# Fitting a helical minibinder to a gene transfer agent protein

An exposed β-sheet that mixes nonpolar and charged side chains poses a double problem: a partner must cover the greasy patches while leaving nearby polar groups with water or hydrogen-bond partners. This gene transfer agent protein from Rhodobacterales presents such a site to a 64-residue minibinder. All structures and binding effects described here are computed, not measured.

Target sequence: MQKEFRALLKGSAAVSALASAIDWGLLPQSVALPAIALELIDNADGLTMQGPDGLWRGRVQVDCYAGTYGGAVALSEAVIDLLSGYRSGNWRLIMLVAQRSNTETRASDQPYRISVDFMTNWRKTNG

Starting binder: SELLKEMKKEMPELYAEFYDMFIQAIRTDGRADPGMSKKEVQRKRRFMERQMIKVFLKAKKAAQ

Folding the sequences together gives this model.
Amino acid sequence: MQKEFRALLKGSAAVSALASAIDWGLLPQSVALPAIALELIDNADGLTMQGPDGLWRGRVQVDCYAGTYGGAVALSEAVIDLLSGYRSGNWRLIMLVAQRSNTETRASDQPYRISVDFMTNWRKTNG
Amino acid sequence: SELLKEMKKEMPELYAEFYDMFIQAIRTDGRADPGMSKKEVQRKRRFMERQMIKVFLKAKKAAQ
Repeated sequence: MQKEFRALLKGSAAVSALASAIDWGLLPQSVALPAIALELIDNADGLTMQGPDGLWRGRVQVDCYAGTYGGAVALSEAVIDLLSGYRSGNWRLIMLVAQRSNTETRASDQPYRISVDFMTNWRKTNG
Repeated sequence: SELLKEMKKEMPELYAEFYDMFIQAIRTDGRADPGMSKKEVQRKRRFMERQMIKVFLKAKKAAQ
């Protein structure tokens, strides 16, 4: 599921035109902005559940970094336009469920960050 | 809202998928039920209902 999620972002012309990097985990301090970091969020029990019907339920945090607030907004909007409501192939549904920014808490030497969380329902293909 | 009722009527499978996802989002957002205030839960509900309506309208337009 994680490879496929990153591939959706990289395959978007709008997202790729804005982001210089799209990677899971921590981005290097030297990364060119704008950039996207991806994280699979642990819930209270620390698991992404797989149901009896082969449905994988996940929550992915997408951190949109930029040198300006407007840049972070533009990147986050391209991500939301791509992913929220997405239904194709093994992706039953992807939906925006949370949005937050670091504008109120950032230090002046930190990039702007807008974090958007998506719920994902992905059906594993059984062969 | 009226759009959510319309969604349930016109696209019942999409509506069911949303509600499953909505339940999971509440569980993963709150960590524990006693930890979230009623105000926080209602704010999350309103946010997610707005996202559900946007997805419904997009799906309805694609079906035309």

The binder's second and third helices lie across the target's Leu93, Met95, Leu96, Val97 and Met119, a patch bordered by Arg57, Arg59, Arg87 and Arg92. Each variant is made from and compared with the working design, the best so far.

## M21Q and A25L

Together, M21Q and A25L leave computed binding about level. In helix 2, Gln21 retains most of methionine's contacts and adds hydrogen bonds to target Asn121 and the backbone of Leu93 and Met119. Leu25 still touches target Val97 but loses alanine's Met119 contact and backbone hydrogen bond to Arg59. Gains and losses may cancel, and neither substitution is kept.

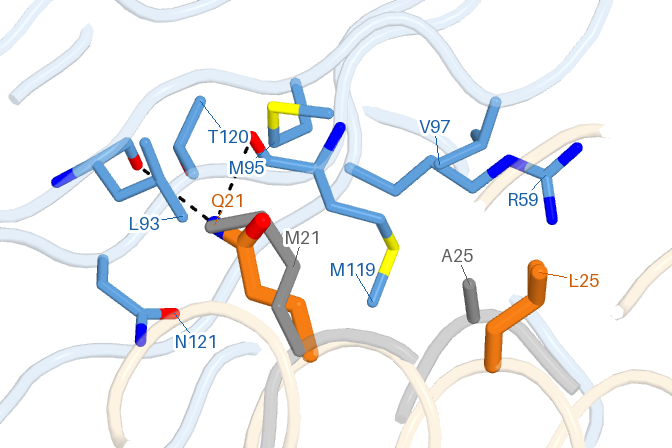
M21Q and A25L near target Arg59, Leu93, Val97 and Met119, with old side chains gray, new ones orange and target residues blue. Each close-up shows one of several predicted models, with close polar atoms joined by dashes; the text counts only contacts that most of the models share.

## M21I, K44W and F47I

The variant carrying M21I, K44W and F47I comes out behind in the prediction. Originally, Met21 rests on the target's sheet, Lys44 hydrogen-bonds to its Val97 backbone, and Phe47 covers its Leu96 and Val97. The variant cannot be placed reliably, so contacts offer no explanation.

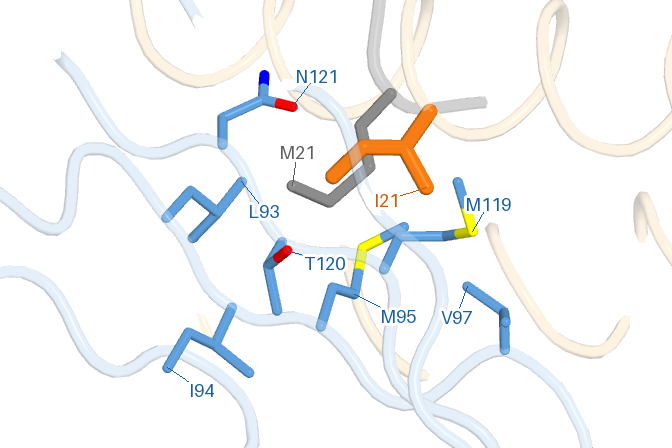
M21I overlaid on the earlier pose, near target Leu93, Met95 and Met119.

## A25E, R31E and K58L

With A25E, R31E and K58L, computed binding goes down. Glu25 gains a salt bridge to target Arg59, but that arginine loses its hydrogen bonds to binder Thr28 and the position 25 backbone. Glu31 gives up target Ala44, and Leu58 loses a faint contact with target Asp81 and Ser84. The new ion pair apparently cannot offset the losses.

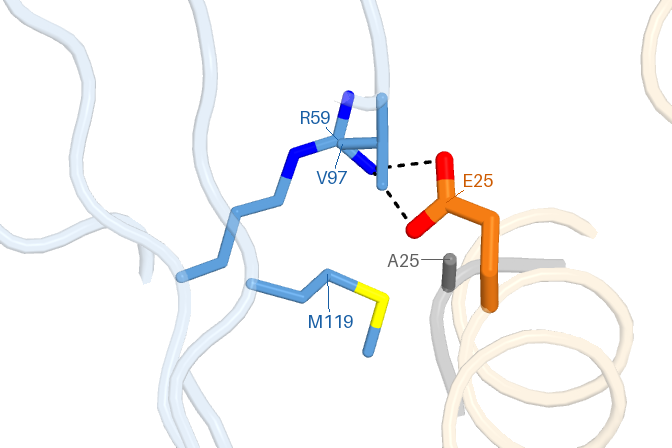
A25E beside target Arg59, Val97 and Met119.

## G35N and R43K

G35N and R43K make no appreciable difference to the prediction. Neither loop position 35 nor position 43 in helix 3 steadily touches the target, before or after, which probably explains this. The starting binder remains the working design.

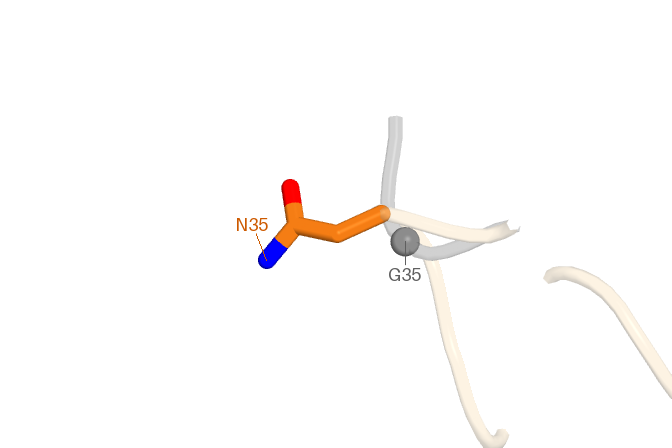
G35N, with no target residue close enough to draw.

## F18S and D29Q

Combining F18S with D29Q raises computed binding, and both are carried forward. The small Ser18 keeps target Met95 but releases Leu93, while Gln29 gives up the salt bridge to target Arg59. Elsewhere, binder Leu14 reaches Leu93, Val55 reaches Met95, and Lys58 hydrogen-bonds to the target's Asp81 backbone. Removing the ring may let the helices settle differently, though neither substitution is tested alone.

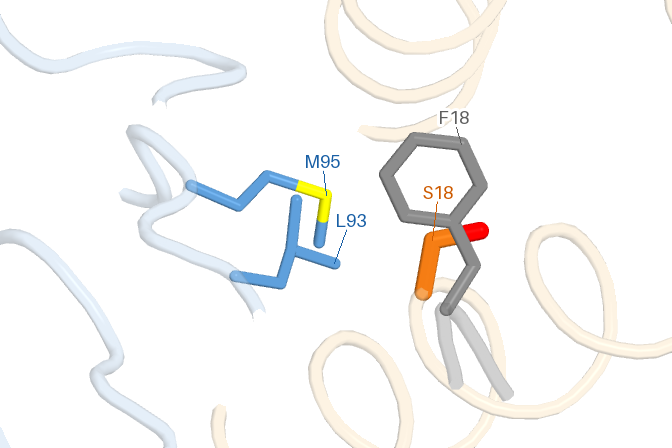
F18S beside target Leu93 and Met95.

## S18M

Computed binding holds steady with S18M. Methionine touches target Leu93 as well as Met95, while binder Lys58 slips off target Gly85. The added nonpolar contact brings no evident net benefit, and serine stays.

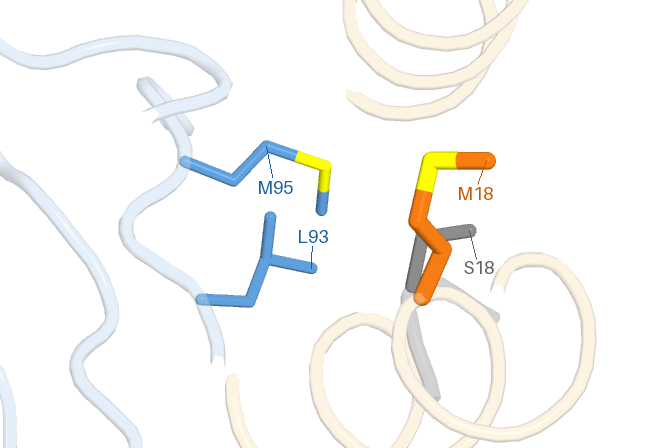
S18M beside target Leu93 and Met95.

## M48I

M48I comes out far ahead in the prediction and enters the working design. Both side chains meet target Val97 from helix 3, so the contacts alone do not explain the gain. Isoleucine is branched and less flexible, and may fit against valine with less loss of conformational freedom.

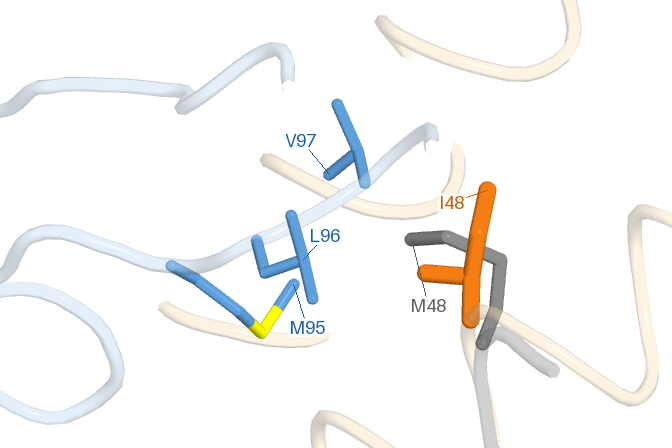
M48I near target Met95, Leu96 and Val97.

## E17W, Q24E and Q29D

Computed binding goes up with E17W, Q24E and Q29D, and all three are retained. Trp17 lies against target Arg92, giving up glutamate's salt bridge there and its hydrogen bond to Asn121. Glu24 touches target Met119 as glutamine does. Asp29 restores the salt bridge to target Arg59, which also regains its hydrogen bond to the binder's Ala25 backbone. That pairing plausibly helps, but its share is not isolated.

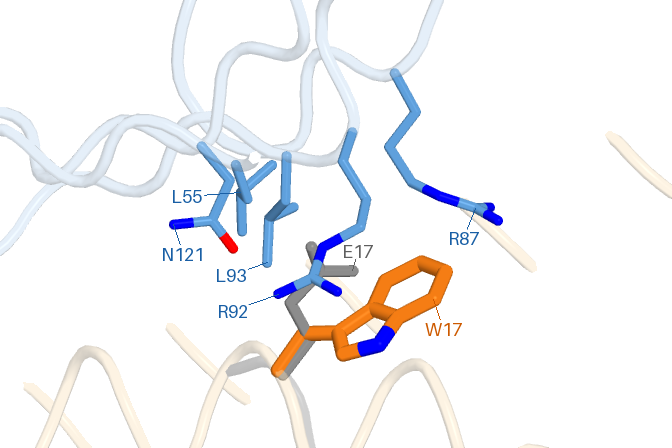
E17W near target Arg92, Leu93 and Asn121.

## F22M and K58L

The pair F22M and K58L roughly ties with the working design in the prediction and is set aside. Either residue at position 22 only grazes target Met95. Leu58 stays against target Gly85 but lacks lysine's hydrogen bonds to the Asp81 and Ser84 backbone, suggesting that these bonds are dispensable.

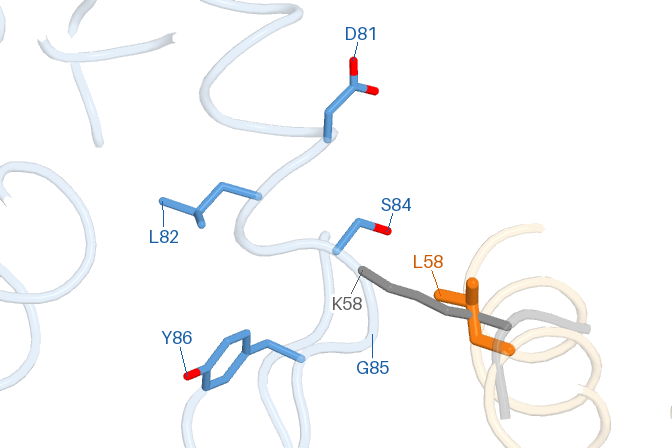
K58L near target Asp81, Ser84 and Gly85.

## M21S, F22Q and I48M

With M21S, F22Q and I48M, computed binding falls sharply. Ser21 hydrogen-bonds to target Asn121 and touches Met119, but no longer reaches Leu93 or Met95. Gln22 makes no lasting contact. Met48 touches target Met95 as well as Val97, yet reverses a strongly favorable substitution. That reversal probably accounts for much of the drop, and the shorter residue 21 may add to it.

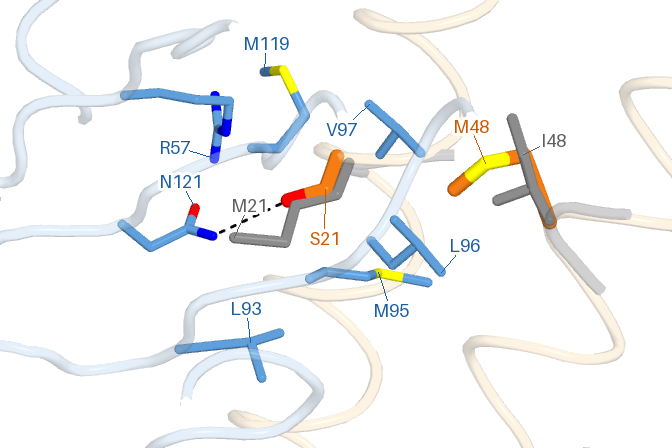
M21S and I48M near target Met95, Val97, Met119 and Asn121.

## F47W and K58W

Introducing F47W and K58W puts the variant far behind in the prediction. In the working design, Phe47 covers target Leu96, Val97 and Ala98, while Lys58 meets the backbone around target Ser84. No dependable arrangement emerges for the variant, so crowding by the large indole rings is only a conjecture.

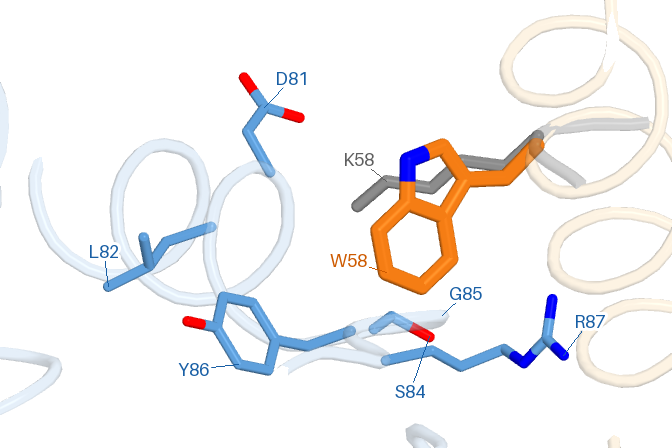
K58W overlaid on the earlier pose, near target Asp81, Ser84 and Gly85.

## L14P

L14P sends computed binding steeply down. Proline keeps leucine's contact with target Arg87 but loses Leu93, and binder Ser18 parts from target Met95. Lacking a backbone amide hydrogen and restricted by its ring, proline may distort helix 2 as well as covering less surface.

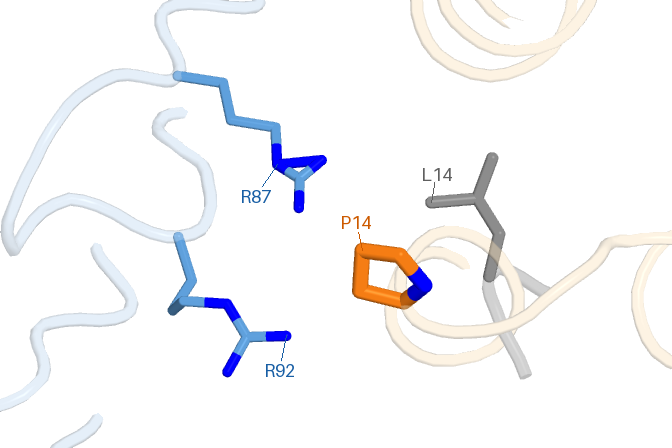
L14P near target Arg87 and Arg92, with the old binder overlaid on the new pose.

## A25F

The prediction places A25F behind the working design. The ring adds contact with target Ala98 and lies against Arg59, but alanine's backbone hydrogen bond to that arginine disappears. Leucine and glutamate also lose this bond, which suggests that a small residue best permits the close approach.

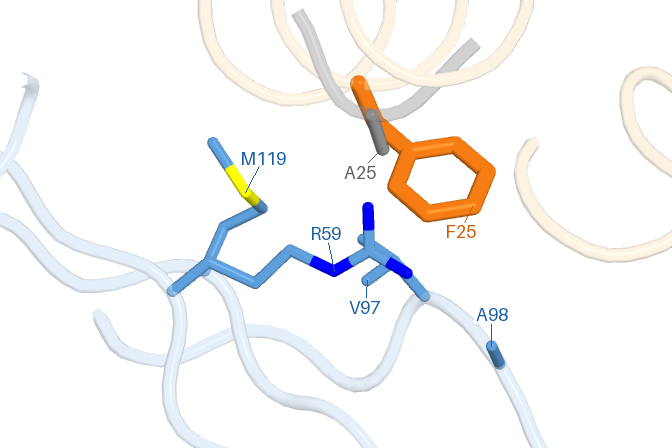
A25F among target Arg59, Val97, Ala98 and Met119.

## M21L and I48L

M21L and I48L together lower computed binding. Leu21 keeps target Leu93, Met95 and Met119 but loses Thr120 and Asn121, while Leu48 still meets target Val97. Since both positions remain nonpolar, shape seems to matter, although the cost cannot be assigned to either one.

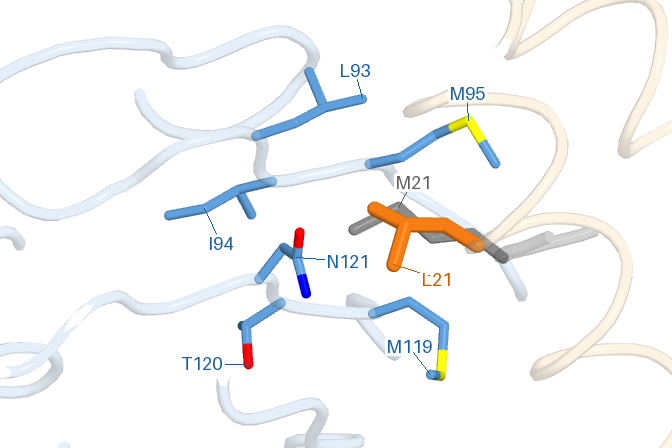
M21L near target Leu93, Met95, Met119, Thr120 and Asn121.

## F47W

On its own, F47W leaves computed binding essentially unchanged and is not adopted. Tryptophan extends phenylalanine's coverage to target Gln99, while binder Ala25 loses its hold on target Arg59 and Met119. This tolerance points to K58W, alone or in combination, as the likely problem in the double-tryptophan variant.

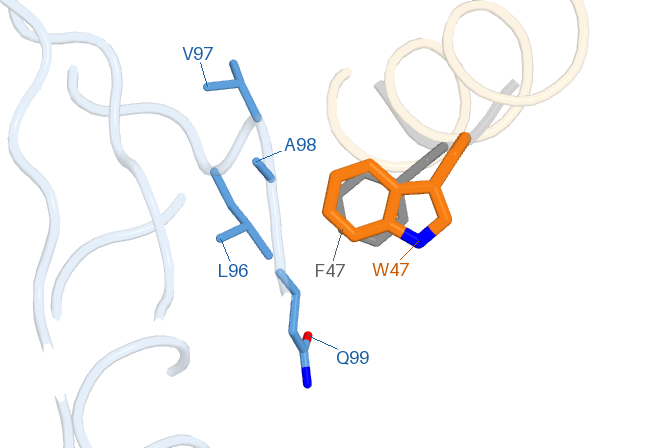
F47W along target Leu96, Val97, Ala98 and Gln99.

## S18L and D29A

The variant with S18L and D29A comes out far behind in the prediction. Leu18 adds contact with target Leu93, while Ala29 forfeits the salt bridge to target Arg59, and binder Val55 leaves target Met95. The lost charge may matter, but an earlier variant improves without it. Leucine's shape or the combination could also be responsible.

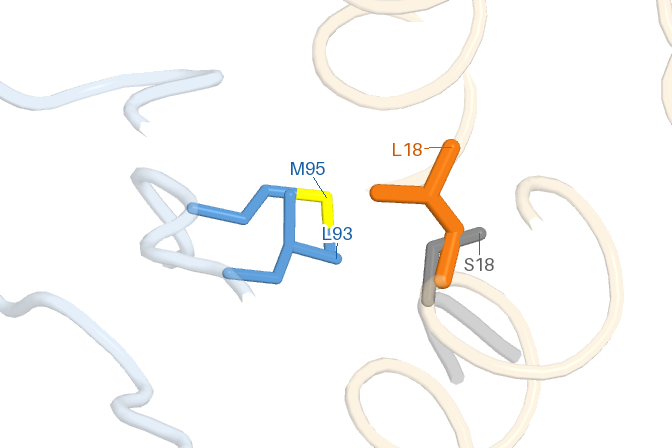
S18L beside target Leu93 and Met95.

## The design with E17W, F18S, Q24E and M48I

The best design overall carries these four substitutions, with Asp29 restored. It comes out far ahead of the start in the prediction, and its interface is modelled with confidence.

Final binder: SELLKEMKKEMPELYAWSYDMFIEAIRTDGRADPGMSKKEVQRKRRFIERQMIKVFLKAKKAAQ

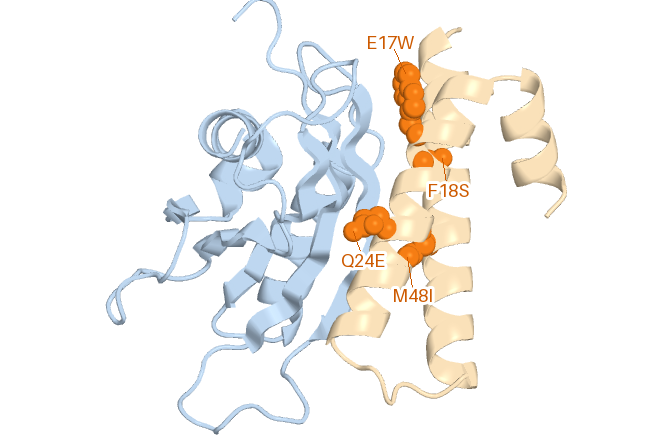
The final complex, with the target pale blue, the binder pale orange and side chains that differ from the start as orange spheres.

## What this target asks of a binder

The predictions favor well-shaped nonpolar side chains over the sheet. The clearest preference is binder Ile48 against target Val97. Binder Met21 spans the patch around target Met95 and Met119, supported by Leu14, Met52 and Val55 on the binder, and either phenylalanine or tryptophan serves at position 47.

Toward the rim, the favored binder sets a small Ala25 and an acidic Asp29 by target Arg59, and Trp17 by target Arg92, though the evidence for Asp29 and Trp17 comes only from combined substitutions. Serine suffices at position 18.

The predictions argue against proline at 14, a bulky ring at 25, methionine at 48, paired leucines at 21 and 48, and probably tryptophan at 58. Extra contact alone does not reliably raise computed binding at this site.